# Designing a Minibinder Against a DUF1289 Domain-Containing Protein

A tryptophan on a helix of the target gives this binding site its character: a broad aromatic face that can stack against rings, pack against greasy side chains and still offer a polar N-H. The target is a DUF1289 domain-containing protein from Verrucomicrobiaceae, and the binder is a 69-residue minibinder. Every structure here is a computed model, and every change in binding is a model's judgment of predicted interfaces, not a measurement. Whether any of these designs truly binds is unknown.

Target sequence: MSASNTNWVCFVCRTSRREPKTSKCIPTCHDCGAECYHIGSKVEVPKREAVKEWRELQAECQRRLDAWREGRQLWRVQRQHFLEKEIARMEALPLNKNRTQKIRELQGELARLLEL

Starting binder: NYEHYNPPVLFALEMFAMMVPEQGVDKMSLKEQKEKMKMAYKSFHEDDELDDEEAEELLELFKEYKKEQ

The predicted pose of the binder on its target:
């Protein structure tokens, strides 16, 4: 079921809360105040006393965050390389209005990417 | 500026910004904007999808995000 809400958990208290998918801020645990971790709408929240399942969930959440950060960096490098190559390719083409505008667009995207 | 945004939302906004041409959102239909936002969100959340209303909410947040740039 696609829900407007998604699950966040507190690994300190082994509790969960639901928040809108579009919520801007990281929710905090009602019991201890720690920042919660997003686990999504499809992952089942373990019973509070199921310590082993909570440890496995925590490890999986950390793996997902780490993998996402690495993929984001790789994507940035690959996108930068693509843009630099495409700009060079376009610069080798005959001059015309469309070429100049396209190069400007690509240079703008490259500049925005480098600011990240 | 962005440290208080939850990671799924922050990443969707960043991905959307990189997917949109420099001429910006004004050159895209609302339907295309929503489709692009849904794609951006899904790149972080393979298991979750936005509906149209949720995509529109993130597009509104994107306006705030750009102002903070």
């Amino acid at each position: 079921m696609s829900a407007s809400n998604t699950n966040w958990v507190c690994f300190v208290c082994r509790t969960s809360r639901r928040e809108p998918k579009t919520s801007k801020c990281i929710p905090t645990c009602h019991d201890c105040g720690a920042e919660c971790y997003h686990i999504g709408s499809k992952v089942e929240v373990p019973k509070r006393e199921a310590v082993k399942e909570w440890r496995e969930l925590q490890a999986e959440c950390q793996r997902r965050l780490d993998a996402w950060r690495e993929g984001r960096q790789l994507w940035r490098v690959q996108r930068q390389h693509f843009l630099e190559k495409e700009i060079a390719r376009m610069e080798a083409l005959p001059l015309n209005k469309n070429r100049t505008q396209k190069i400007r667009e690509l240079q703008g995207e490259l500049a925005r990417l480098l600011e990240l | 500026n962005y440290e208080h945004y939850n990671p799924p939302v922050l990443f969707a906004l960043e991905m959307f910004a990189m997917m949109v041409p420099e001429q910006g959102v004004d050159k895209m239909s609302l339907k295309e904007q929503k489709e692009k936002m849904k794609m951006a969100y899904k790149s972080f959340h393979e298991d979750d999808e936005l509906d149209d209303e949720e995509a529109e909410e993130l597009l509104e947040l994107f306006k705030e995000y750009k102002k903070e740039q």

## The site and the starting binder

The tryptophan is W68 of the target. Along the same helical face lie target residues R72, W75, R76 and R79, so aromatic surface alternates with positive charge. A second region, built from target strands and loops, contributes W8, K21, T22, K24, I26, H38 and S41.

The starting binder, our first baseline, meets the helical face with its helix 1. Its F11 covers W68, E14 forms a salt bridge with R72, and M15 and M18 rest on W75. Its N-terminal loop and the start of helix 1 reach W8, I26 and H38, while the loop after helix 2 and the whole of helix 3 lie near K21, T22 and K24.

## Helix 3 beside T22

The first variant carries A17->V + E57->A. In silico, its affinity is on par with the baseline, which stays in place. Position 17, on binder helix 1, has no steady target contact as alanine, and valine only grazes R112. On helix 3, E57 hydrogen-bonds to target T22 and packs against it; alanine keeps the packing but cannot make the side-chain hydrogen bond. That bond may therefore be worth little, although a second mutation is present.

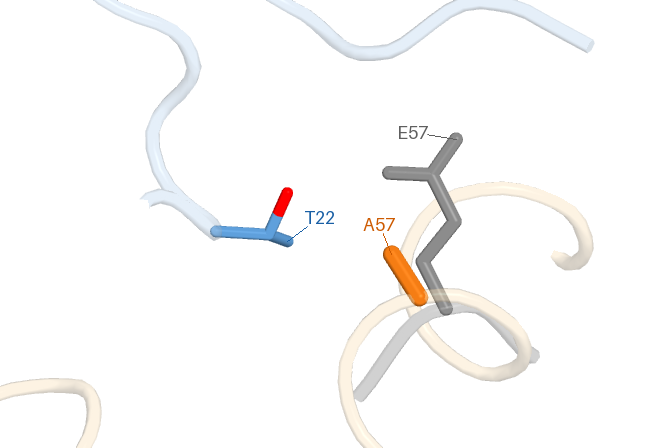
E57->A, from the A17->V + E57->A variant, beside target T22, with the old side chain in gray, the new one in orange and the target in blue. Here and below, any dashes link polar atoms that lie close in one sampled model; only those that persist from model to model count as bonds in the text.

Checked E57->S in silico; it looks like a wash, and the baseline is kept. Serine is shorter than glutamate and uncharged. It still packs on T22, but the modelled hydrogen bond is gone. With only one mutation here, the inference is firmer: contact with T22 seems to matter more at this position than a polar link to it.

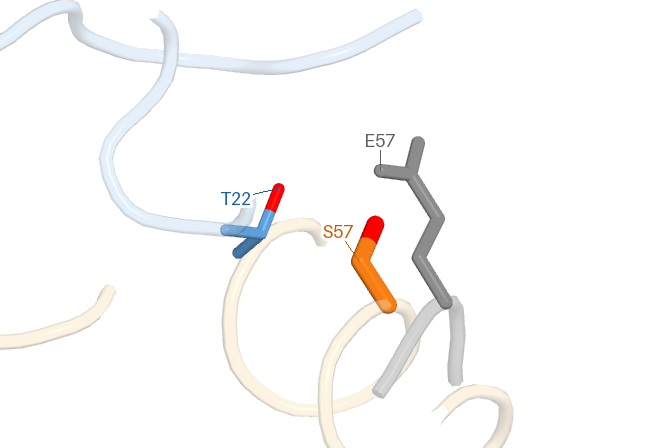
E57->S on binder helix 3, beside target T22.

Consider E54->D, one helical turn before E57. Relative to the baseline, the predicted affinity is neither raised nor lowered, so the baseline stands. E54 packs on T22. Aspartate, one methylene shorter with the same charge, holds that contact and adds a hydrogen bond to target S4. Elsewhere, E68 of the binder gains a salt bridge with K24. These additions bring no predicted benefit, and the contacts do not say why.

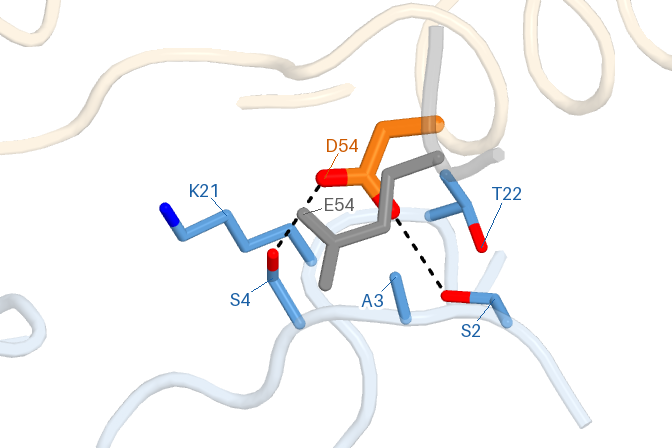
E54->D on binder helix 3, near target residues S2, A3, S4, K21 and T22.

## Helix 1 along the target's tryptophans

The M18->W variant's engagement with the target is predicted to remain steady, leaving the baseline unchanged. M18 sits on binder helix 1, against target W75 and L113. Tryptophan keeps W75 but no longer reaches L113. A larger aromatic surface might be expected to help beside another tryptophan; the lost contact may offset it.

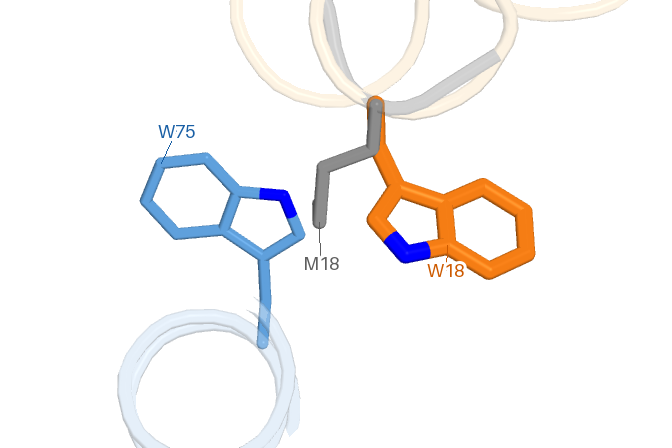
M18->W on binder helix 1, facing target W75.

Carrying Y5->F + F11->L, the binder forms a predicted interaction with the target that matches that of the baseline, which is retained. In the N-terminal loop, residue 5 packs on target K24 with or without its hydroxyl. On helix 1, F11 touches both W68 and R72, whereas the smaller, non-aromatic leucine keeps only W68. D48 of the binder gains a salt bridge with K21, which could compensate, but the two mutations cannot be separated.

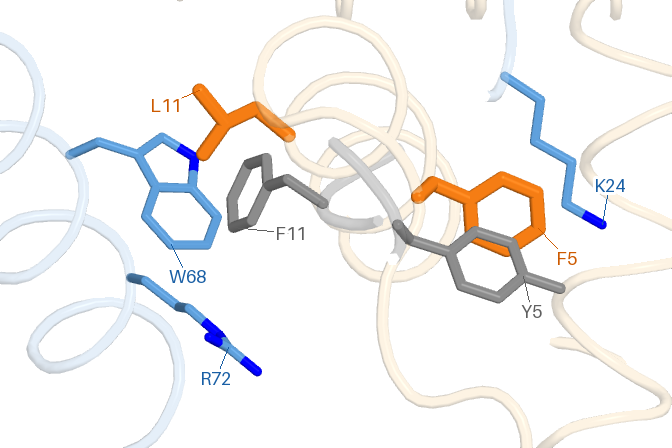
Y5->F and F11->L, with target residues K24, W68 and R72.

Of the two, the baseline and the F44->Y variant, the better predicted binder of the target is neither, and the baseline carries on. F44 lies on binder helix 2 and packs on W68 from another side. Tyrosine preserves that aromatic contact, and its added hydroxyl makes no listed bond to the target. Retaining the ring probably explains the steady result.

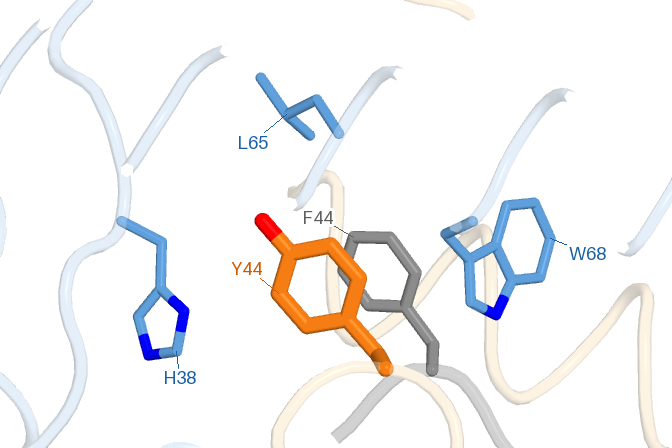
F44->Y on binder helix 2, near target residues H38, L65 and W68.

In silico, the M18->R + P21->R variant's affinity is improved over the baseline, and the variant becomes the new baseline. Both positions are on helix 1. Arginine 18 gives up M18's contact with L113 and only brushes W75, while arginine 21 replaces a proline that grazed R112 and lies near the like-charged R79. Neither change obviously explains a gain. Elsewhere, binder L10 now packs on W68 and D48 hydrogen-bonds to H38, which may contribute. The credit belongs to the pair.

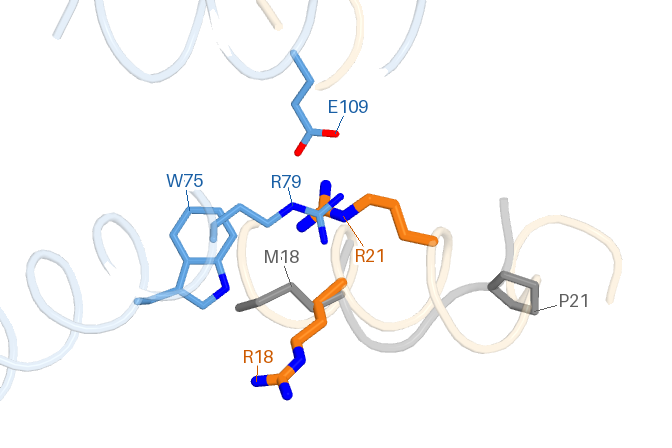
M18->R and P21->R on binder helix 1, near target residues W75, R79 and E109.

Checked F11->H in silico; it looks like a large binder upgrade, and this variant is the next baseline. F11 packs on W68 in the model. Histidine is also aromatic, so it keeps the packing, but its ring is polar and adds a hydrogen bond to W68. That combination is the likeliest reason for the gain, and it fits the earlier leucine variant, which offered neither a ring nor a polar group. New contacts from binder N6 and V9 to K24, and from P8 to W8, may help too.

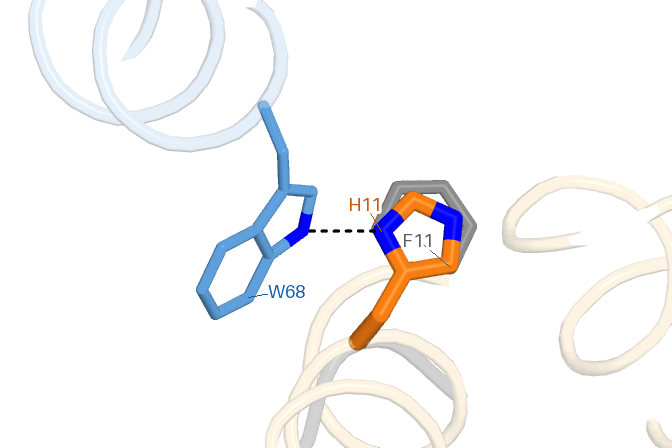
F11->H on binder helix 1, against target W68.

## The acidic loop facing K21 and S41

Consider D48->E. Relative to the baseline, the predicted affinity is neither raised nor lowered, so the baseline remains. D48, in the loop after helix 2, hydrogen-bonds to target T6, H38 and S41 and packs on K21 and G40. The longer glutamate keeps the bonds to T6 and S41, but exchanges the H38 bond for packing and leaves K21. Binder residues F44 and H45 also lose contact with H38. Keeping the acid probably preserves enough of the polar network.

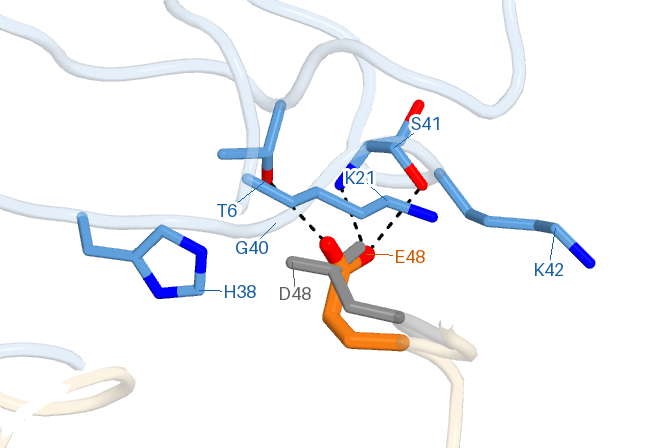
D48->E in the loop after binder helix 2, among target residues T6, K21, H38, G40, S41 and K42.

## The N-terminal segment and helix 1

The N6->P variant's engagement with the target is predicted to intensify, so it takes over as the baseline. N6, in the N-terminal loop, packs on W8, K24 and I26; its side chain bonds to the backbone of S23, and its own backbone pairs with that of K24. Proline loses both hydrogen bonds but packs on W8, S23, K24, C25 and I26. A nonpolar ring likely suits this partly greasy patch better than an amide.

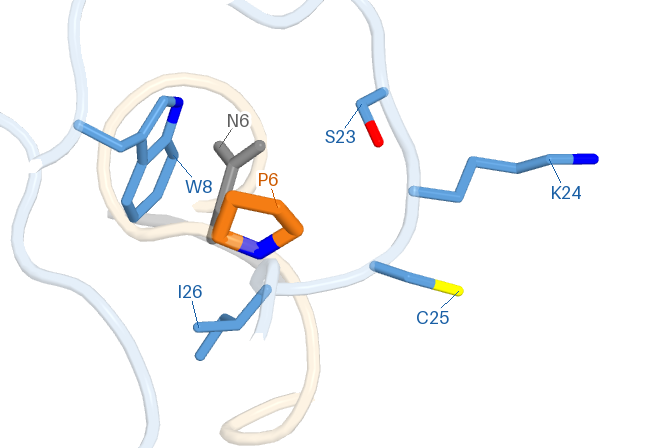
N6->P in the binder's N-terminal loop, beside target residues W8, S23, K24, C25 and I26.

Carrying R18->Q, the binder forms a predicted interaction with the target that matches that of the baseline, which is kept. Position 18 packs on W75 whether it holds arginine or glutamine. Glutamine is polar but uncharged, so a positive charge seems dispensable here.

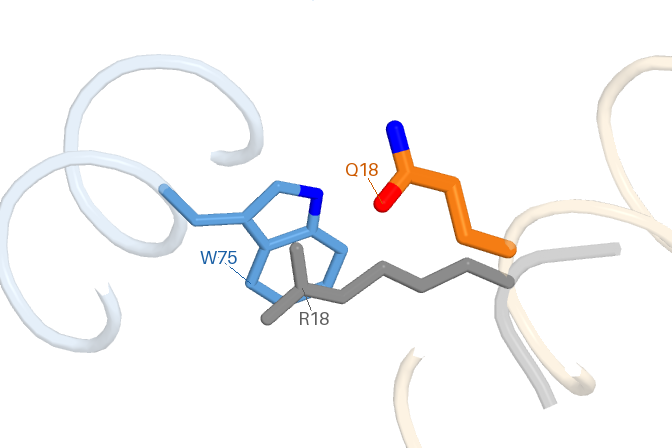
R18->Q on binder helix 1, facing target W75.

Of the two, the baseline and the P8->Y variant, the better predicted binder of the target is the baseline, by a wide margin, and it stays. P8 begins helix 1, tucked against W8 and H38. Tyrosine keeps both contacts and adds K21, yet V9 loses T22, Y41 loses its bond to the K21 backbone, and F44 loses H38. The larger side chain may be displacing its neighbors.

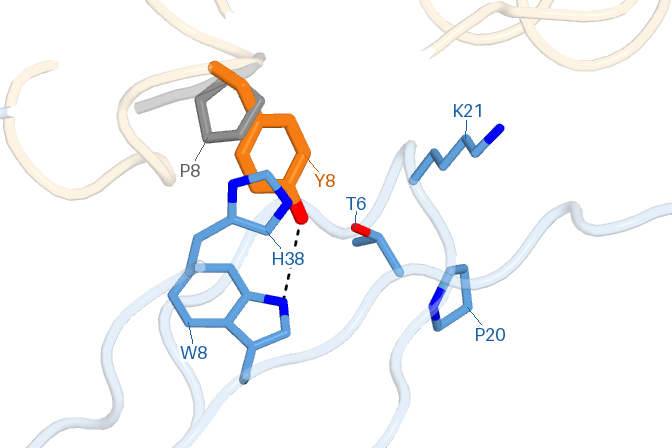
P8->Y at the start of binder helix 1, near target residues T6, W8, P20, K21 and H38.

In silico, the H4->N variant's affinity is on par with the baseline, which is unchanged. H4 lies in the N-terminal loop at the edge of the interface, just touching K24 and I26; asparagine only grazes I26. With so little contact to lose, a neutral result is unsurprising.

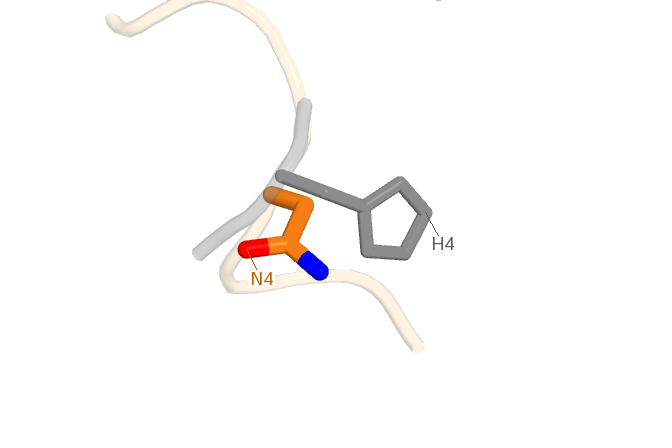
H4->N in the binder's N-terminal loop, with no target residue close enough to be drawn.

## The leucine over K21

Checked L50->D in silico; it looks like a severe binder downgrade, and the baseline holds. L50, in the loop before helix 3, packs on K21. Aspartate might be expected to attract that lysine, but in the model it has no steady target contact. Y41 also loses its bond to the K21 backbone, and H45 its bond to the I39 backbone. A short, charged side chain is probably a poor substitute for leucine's nonpolar bulk.

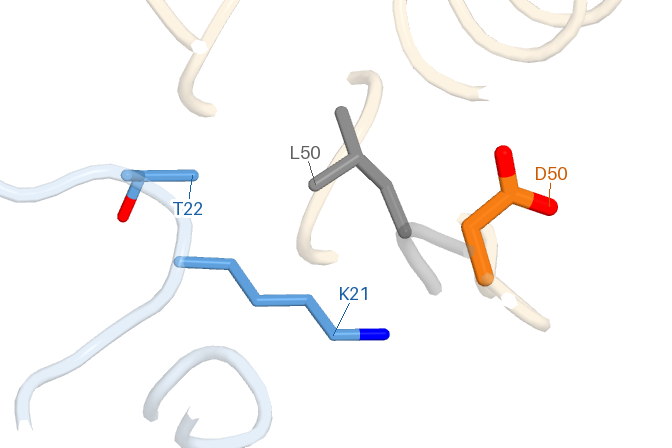
L50->D in the loop before binder helix 3, near target residues K21 and T22.

## The valine at T22

Consider V9->F. Relative to the baseline, the predicted affinity is lowered, so the baseline is retained. V9, near the start of helix 1, packs on T22. Phenylalanine keeps that contact and adds K24, but P6 no longer packs on S23. As at position 8, added size may disturb a close fit.

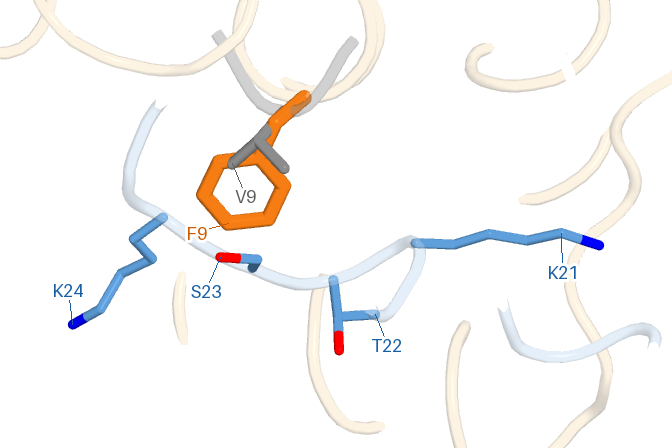
V9->F on binder helix 1, near target residues K21, T22, S23 and K24.

## The corner between H38 and R64

The F44->P + H45->S variant's engagement with the target is predicted to fade, and the baseline stays. F44 packs on H38 and W68, and its backbone bonds to R64; proline has no steady target contact. H45 packs on H38, G40 and R64, and its side chain bonds to the I39 backbone; serine retains only a backbone bond to R64. Losing two aromatic side chains plausibly accounts for the decline, though their shares cannot be divided.

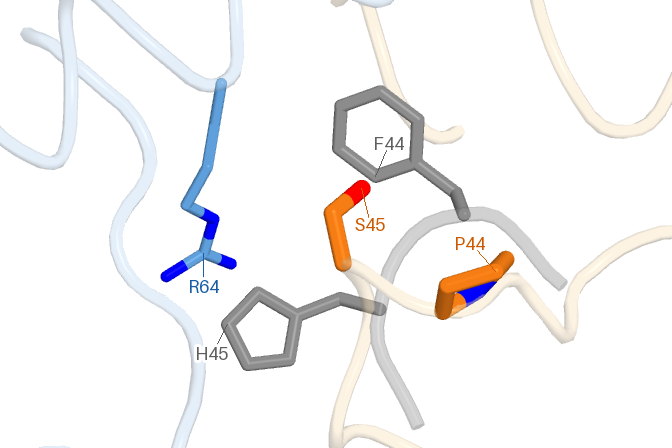
F44->P and H45->S at the end of binder helix 2, near target R64.

## The final design

The best design is the baseline that emerged from N6->P. It combines P6, H11, R18 and R21, and is predicted to bind far better than the starting binder.

Final binder: NYEHYPPPVLHALEMFARMVREQGVDKMSLKEQKEKMKMAYKSFHEDDELDDEEAEELLELFKEYKKEQ

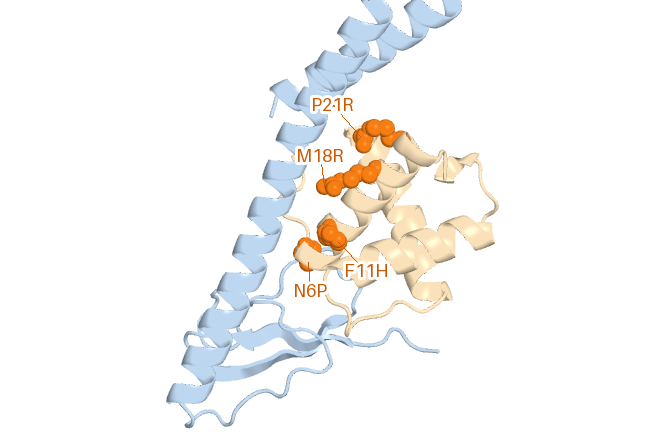
The whole final complex, with the target in pale blue, the binder in pale orange and the side chains that differ from the start as orange spheres.

## What this target wants from a binder

The predictions favor an aromatic but polar side chain at binder position 11, where histidine can both pack on W68 and hydrogen-bond to it. Position 44 also favors an aromatic ring against W68: phenylalanine and tyrosine perform alike, while proline appears only in a weaker double variant, alongside the loss of H45.

At the other end of the site, the predictions favor compact, nonpolar residues: proline at 6 over W8 and I26, proline at 8 between W8 and H38, and valine at 9 against T22. Larger aromatic rings at 8 and 9 are best avoided. Position 50 calls for a nonpolar side chain over K21, and aspartate there is strongly disfavored.

An acid at 48 suits the polar surroundings of T6 and S41, with either length tolerated. Positions 54 and 57 accept shorter side chains while they still pack on T22, and position 4 matters little. Position 18 tolerates varied side chains against W75. R21 is modelled in a salt bridge with E109 despite its proximity to R79, but its benefit was seen only together with M18->R, so its own value remains open.

The broader lesson is to match side-chain size and polarity to the local surface. An extra contact is no guarantee of stronger predicted binding, and a lost hydrogen bond is not always costly.